Reshaping a minibinder against a bacterial aldolase

The target is bacterial 4-hydroxy-4-methyl-2-oxoglutarate aldolase: MNSPATADLCDAFADEARVMRVELRDYGGLNAFHGPVRTVHCLNDNSRVAECLRGPGQGAVLVVDGGGSRECALVGDQLGAAAVANGWAGVVVNGCVRDRAVLGELRLGVRALGTNPRRSEKRGAGEVDVSVQIGEVEVRRGDWIYVDPDGVVVLDRAVMLPS

The starting design is an 83-residue minibinder: DDDEDSESSEEDEEQAERLLYVLRVLFRKLKKRRERGSSDEEDKEDIEEMIQLIRLIMQKLRKYPNDPEAQELIDKILSDDDF

Computed backbone of the complex, before any changes:
Amino acid sequence: MNSPATADLCDAFADEARVMRVELRDYGGLNAFHGPVRTVHCLNDNSRVAECLRGPGQGAVLVVDGGGSRECALVGDQLGAAAVANGWAGVVVNGCVRDRAVLGELRLGVRALGTNPRRSEKRGAGEVDVSVQIGEVEVRRGDWIYVDPDGVVVLDRAVMLPS
Amino acid sequence: DDDEDSESSEEDEEQAERLLYVLRVLFRKLKKRRERGSSDEEDKEDIEEMIQLIRLIMQKLRKYPNDPEAQELIDKILSDDDF
Repeated sequence: MNSPATADLCDAFADEARVMRVELRDYGGLNAFHGPVRTVHCLNDNSRVAECLRGPGQGAVLVVDGGGSRECALVGDQLGAAAVANGWAGVVVNGCVRDRAVLGELRLGVRALGTNPRRSEKRGAGEVDVSVQIGEVEVRRGDWIYVDPDGVVVLDRAVMLPS
Repeated sequence: DDDEDSESSEEDEEQAERLLYVLRVLFRKLKKRRERGSSDEEDKEDIEEMIQLIRLIMQKLRKYPNDPEAQELIDKILSDDDF
């Protein structure tokens, strides 16, 4: 339930913890979240994002490499609602979102570069569960991601901190 | 308000409130889309997906008994001609 602090993870796992070197803004209703990683790679087309979030999340965090594009939103109120309903812990988006008022009321982690009110294309492009690179960190399915106000940490396994 | 049903918990009430909020947002969005009357094929797909998500959320809300606000909204949605 409680998400470990990213600063504590860096202290405890200094040689293993990989910190994303990118400013991501907090748009969700949870300012800290973590889970096993699923990935999407796409450019201005959220078809694979929708595919993932409308499926079972099982506590995962979807890491979306949208190439840093600010041309459109990859996640809005419908997909945020789907993520909650389907048991996702959160989304981390190298790109934009929309409907921030709704997203901020969801019990869901949401991090993104910014907002854009334009919707994306939905032409079936993109790849699911491929390796992506965000903020100089390679992220793969099977990694674990930890997010809080200090940043984003990726580890290649689940970890627990002593209380 | 202390509910006589002791099966409710604080976490269950919070989850029900989150789902109820999302349901209201989606239903209001559906009503607005129906009023515009778009014939765009992509818009029709969006509406269908929205309806499916609304149904899923209503199903999940039935797991939280003794929430009359949720049941009232579910009844309203199921009786609406636009749904």

Two binder helices meet the target. On the first, Tyr21, Val22 and Val25 cover a nonpolar patch around the target's Ala81, Val102 and Leu106, while Lys29 pairs with target Asp77. On the second, Glu49 pairs with target Arg54, and Met50, Leu53 and Leu56 lie along the target helix from Gln78 to Ala85.

Every structure here, and every gain, loss or tie, is computed rather than measured. Each design is compared with the parent sequence, the best so far.

1. What is the net effect of L19V+Y21E+V22I on binding? Result: A large predicted loss, with no reliable pose. Tyr21 rests against target Val102 and Glu105 in the parent sequence. Glutamate plausibly gives up that packing and repels Glu105, though the other mutations may contribute.

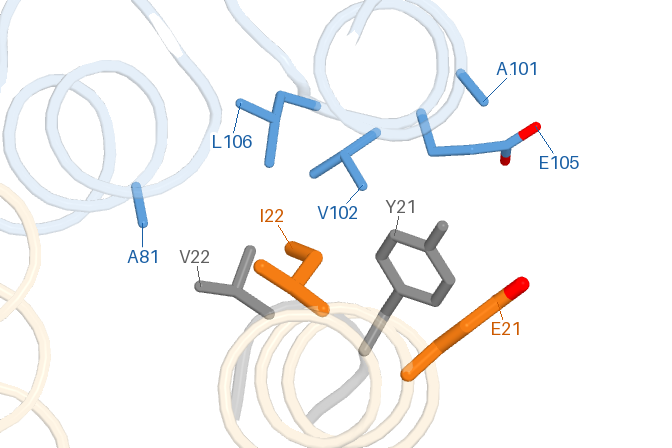
Y21E and V22I overlaid on the parent pose near target Val102, Glu105 and Leu106, with old side chains gray, new ones orange and target residues blue. These views use one predicted model apiece and draw its polar contacts as dashes; only those that persist from model to model count as bonds in the text.

2. How does D3L+V25F change affinity? Result: It is predicted to raise it greatly. Val25 reaches only target Val102, whereas phenylalanine also spans Asp77 and Ala81. Position 3 makes no lasting contact, so the ring's broader coverage is the likelier cause. This becomes the parent sequence.

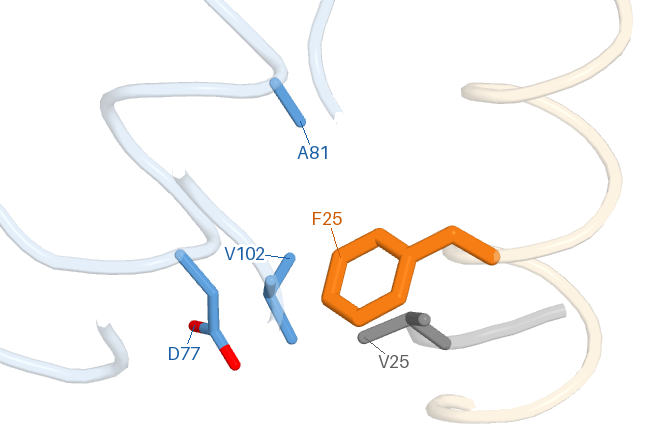
V25F with target Asp77, Ala81 and Val102.

3. Does Y21I+E42Q gain or lose affinity? Result: It gains predicted affinity. Position 21 moves from target Glu105 and Leu106 to Arg107, and Gln42 still touches target Arg119 without the former salt bridge. The binder's Glu17 now pairs with Arg107, and its Arg18 hydrogen-bonds to the target's Trp88 backbone. Closer engagement of this loop may explain the gain. Both mutations carry forward.

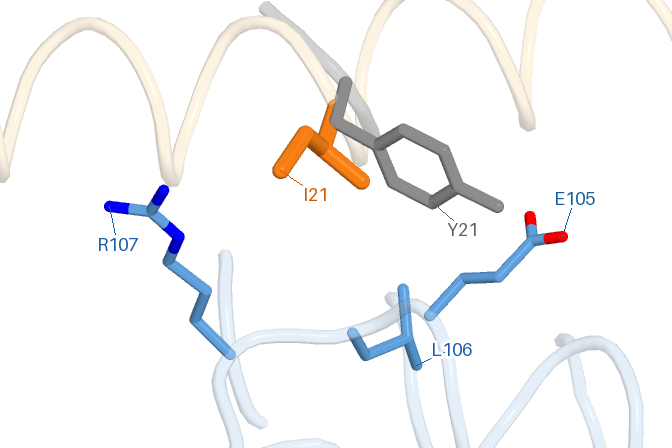
Y21I with target Glu105, Leu106 and Arg107.

4. Is Q15F+K29R+D82A a help, a hindrance or neither? Result: A major hindrance in the model. Arg29 keeps the salt bridge to target Asp77 but loses lysine's hydrogen bond to Gln78. Phe15 only grazes the target, and position 82 stays clear. The binder's links from Glu17 to Arg107 and Arg18 to Trp88 also vanish, so preserving charge may not preserve fit.

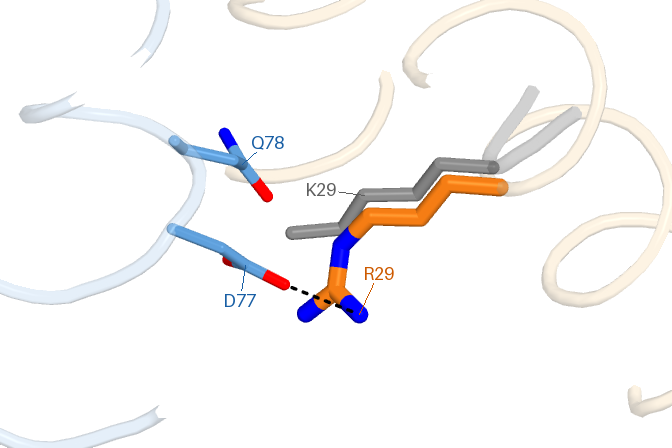
K29R with target Asp77 and Gln78.

5. What does E17R+N66D do to binding overall? Result: A predicted net loss. Arg17 abandons glutamate's salt bridge to target Arg107, and position 66 remains off the interface. The binder's Glu14 takes over the pairing, but its Arg18 loses hydrogen bonds to the target's Trp88 and Arg107 backbone, a possible cause.

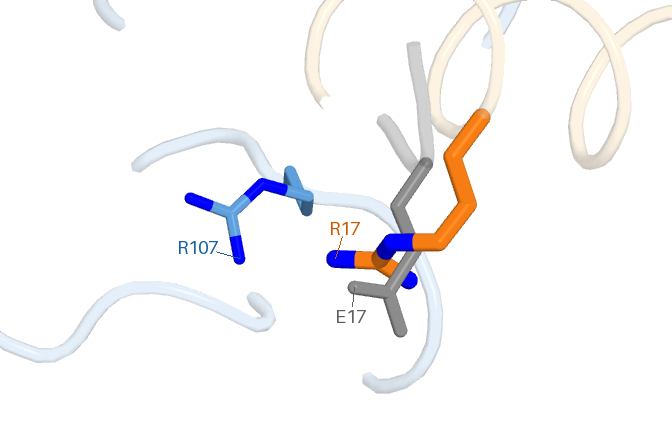
E17R with target Arg107.

6. How does affinity respond to K29R+D40S+I57L? Result: It is expected to fall sharply. Ser40 brushes target Arg119, and Leu57 sits on target Ala85 as isoleucine does. Arg29 again holds Asp77 without the Gln78 hydrogen bond, and the same Glu17 and Arg18 links disappear. The repetition casts suspicion on K29R.

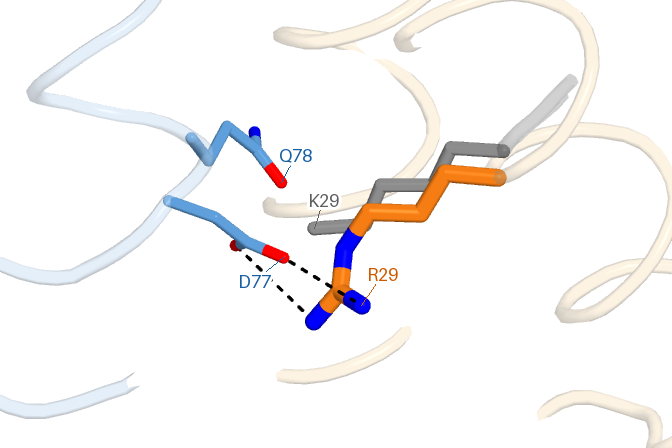
K29R beside target Asp77 and Gln78.

7. Does E17H+L26M strengthen or weaken binding? Result: It weakens predicted binding greatly. Met26 adds target Gln78 to leucine's contact with Ala81, but His17 lets go of target Arg107. The binder's Arg18 loses its Trp88 bond and sits near Arg107's like charge, which may outweigh the extra packing.

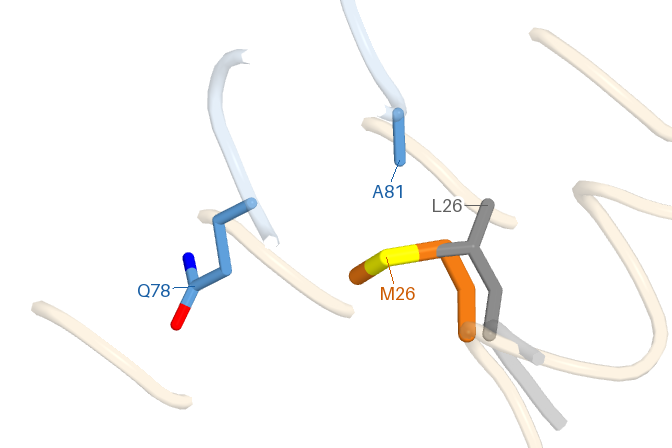
L26M with target Gln78 and Ala81.

8. What is the verdict on F25W+K29Q? Result: A serious predicted hindrance. Tryptophan touches the same target residues as phenylalanine, while neutral Gln29 loses both Asp77 and Gln78. The missing salt bridge is a plausible cause, and the binder's Arg18 also loses its bonds to the target backbone.

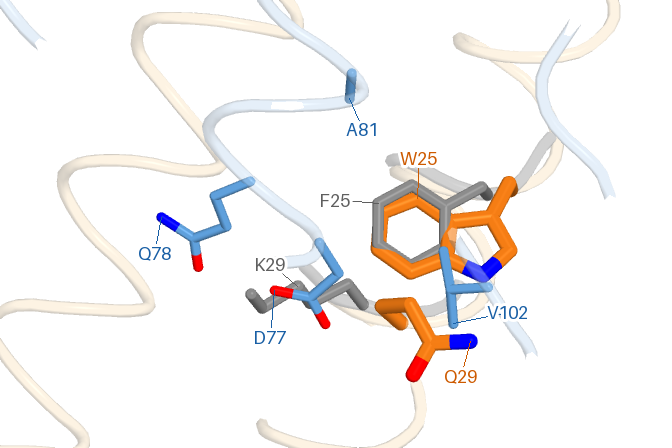
F25W and K29Q with target Asp77, Gln78, Ala81 and Val102.

9. What is the net effect of E17R+D81P? Result: A large computed loss. Arg17 again releases target Arg107, and the binder's Arg18 trades the Trp88 and Arg107 backbone for that of target Glu105. Position 81 of the binder makes no steady contact, though proline could alter its loop.

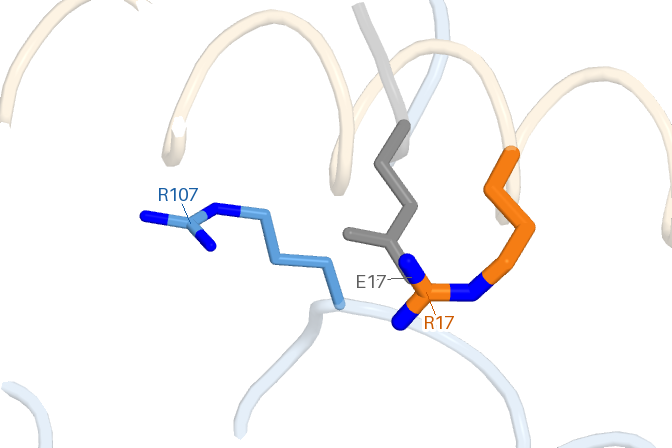
E17R beside target Arg107.

10. How does K29V+Q42D change affinity? Result: It is predicted to lower it steeply, leaving no dependable pose. Valine cannot reproduce lysine's polar bonds to target Asp77 and Gln78. Asp42 might suit target Arg119, which Gln42 touches, so position 29 is the stronger suspect.

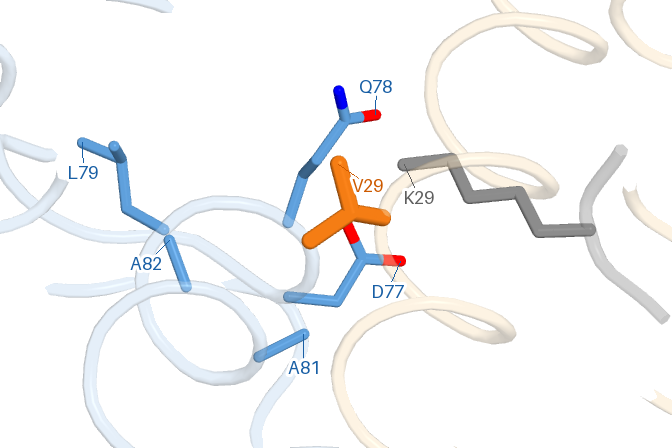
K29V overlaid on the parent pose near target Asp77 and Gln78.

11. Does F25V+K29R+I57L gain or lose affinity? Result: It loses much of its predicted affinity. Val25 touches target Glu105 instead of Asp77, Ala81 and Val102, while Leu57 stays on Ala85. Arg29 again misses Gln78, and salt bridges to target Arg107 and Arg119 break. The blame cannot be divided.

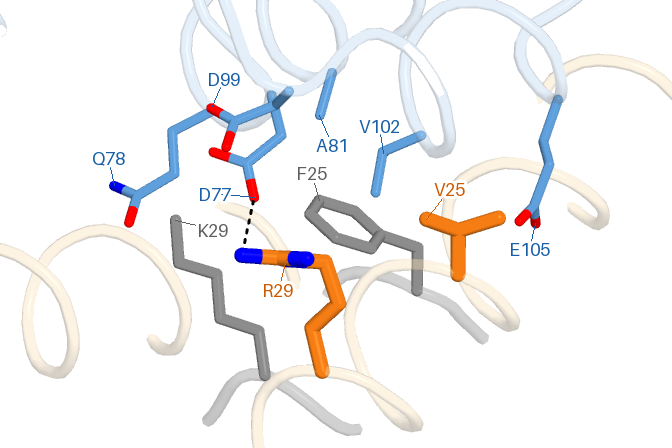
F25V and K29R with target Asp77, Gln78, Ala81, Val102 and Glu105.

12. Does E49V+L53Q help or hinder? Result: It hinders badly in the model, which finds no convincing pose. Valine cannot form Glu49's salt bridge to target Arg54 or its hydrogen bond to Gln78. Glutamine puts a polar group where Leu53 meets target Ala82. Either mismatch could be responsible.

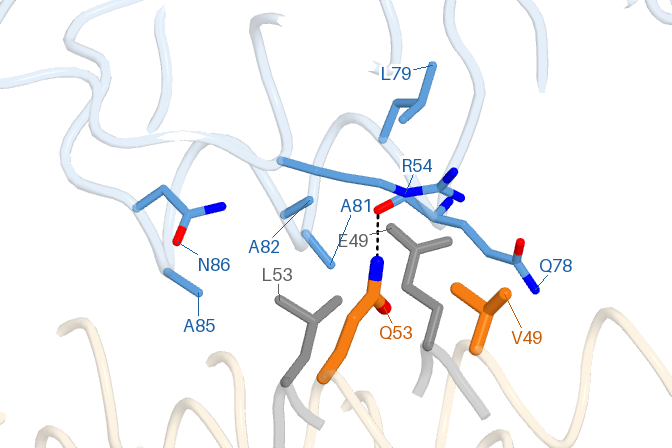
L53Q and E49V overlaid on the parent pose near target Arg54, Gln78 and Ala82.

13. Where does E17R+V22A+E72A leave binding? Result: With a predicted net gain. Ala22 keeps target Val84 but releases Ala81, and position 72 stays off the interface. Arg17 only skims target Arg107, which pairs with the binder's Glu14, while Ile21 gains target Leu106. Unlike in designs 5 and 9, Arg18 keeps its backbone bonds, perhaps because smaller Ala22 lets the helix settle. All three mutations enter the parent sequence.

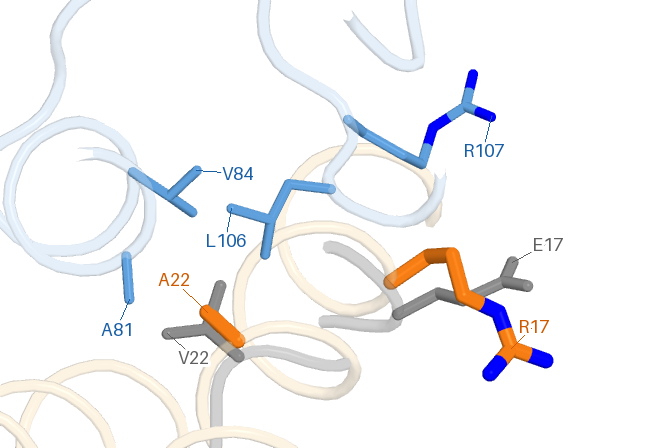
V22A and E17R with target Ala81, Val84, Leu106 and Arg107.

14. How does I21L+E49L+L56R affect affinity? Result: It is predicted to drop far, with no trustworthy pose. Leu49 cannot make glutamate's bonds to target Arg54 and Gln78. Arg56 puts charge where leucine meets target Ala85, and Leu21 reshapes a side chain lying on Leu106 and Arg107. Any could contribute.

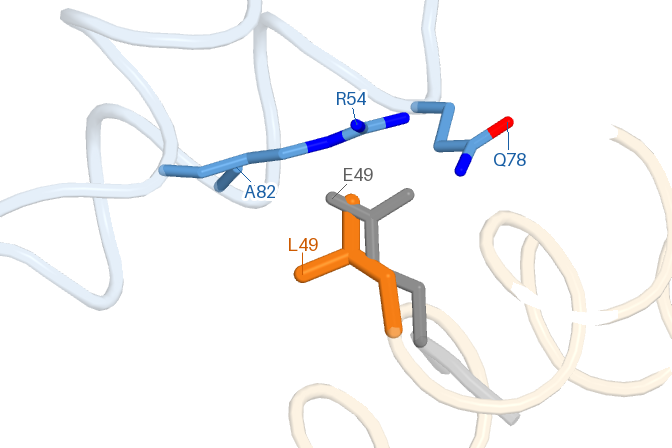
E49L overlaid on the parent pose near target Arg54, Gln78 and Ala82.

15. Does Q15F+R33K+K60R gain or lose affinity? Result: It loses predicted affinity. Positions 15 and 33 make no lasting contact before or after, and Arg60 keeps lysine's hydrogen bond to the target's Ala85 backbone. The contacts do not explain the loss.

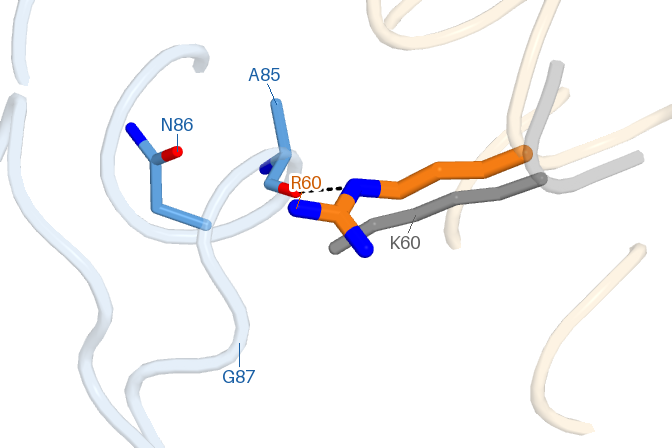
K60R with target Ala85, Asn86 and Gly87.

16. Is F25V+K60R a help, a hindrance or neither? Result: Neither, by prediction. Val25 releases target Asp77 and Ala81 but keeps Val102 and adds Leu106, while Arg60 retains the Ala85 bond. Lys29 loses its Gln78 hydrogen bond yet packs against Asp77 and Gln78. Neither that bond nor the ring seems indispensable here. The parent sequence stays.

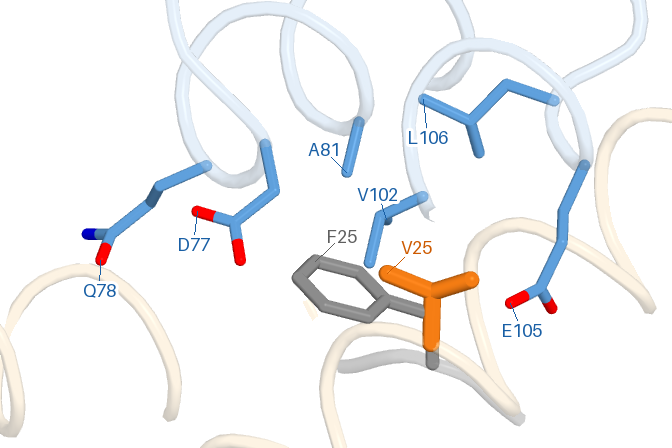
F25V with target Asp77, Ala81, Val102 and Leu106.

The best overall is design 13, which carries D3L+E17R+Y21I+V22A+V25F+E42Q+E72A. It has a confidently modelled interface and is predicted to bind far better than the start: DDLEDSESSEEDEEQARRLLIALRFLFRKLKKRRERGSSDEQDKEDIEEMIQLIRLIMQKLRKYPNDPEAQALIDKILSDDDF

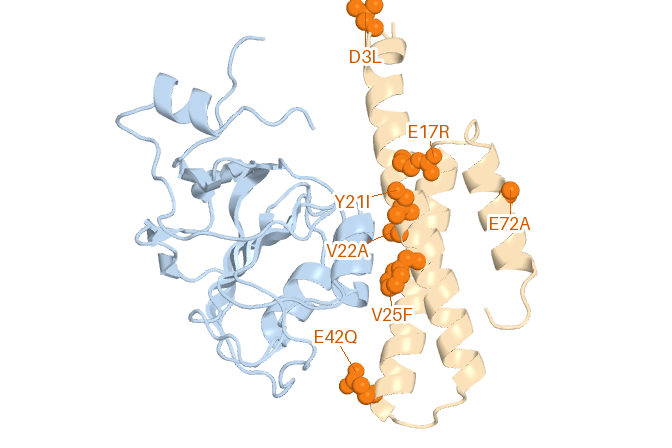
The final complex, with the target pale blue, the binder pale orange and side chains that differ from the start as orange spheres.

Against this target, the predictions favor a nonpolar core flanked by matched charges. Binder positions 21, 22, 25 and 26 cover the target's Ala81, Val84, Val102 and Leu106, with isoleucine at 21, alanine at 22, leucine at 26 and phenylalanine at 25, where valine can also serve. Met50, Leu53, Leu56 and Ile57 line the target helix from Gln78 to Ala85, and Lys60 bonds to its backbone.

Around that core, the models favor lysine at 29 for target Asp77, glutamate at 49 for Arg54, an acid at 14 or 17 for Arg107, and Arg18 bonded to the backbone of Trp88 and Arg107. They argue against replacing Lys29, even with arginine, making position 49 nonpolar, or putting charged or strongly polar groups at 21, 53 or 56. Because every design combines mutations, these preferences remain inferences.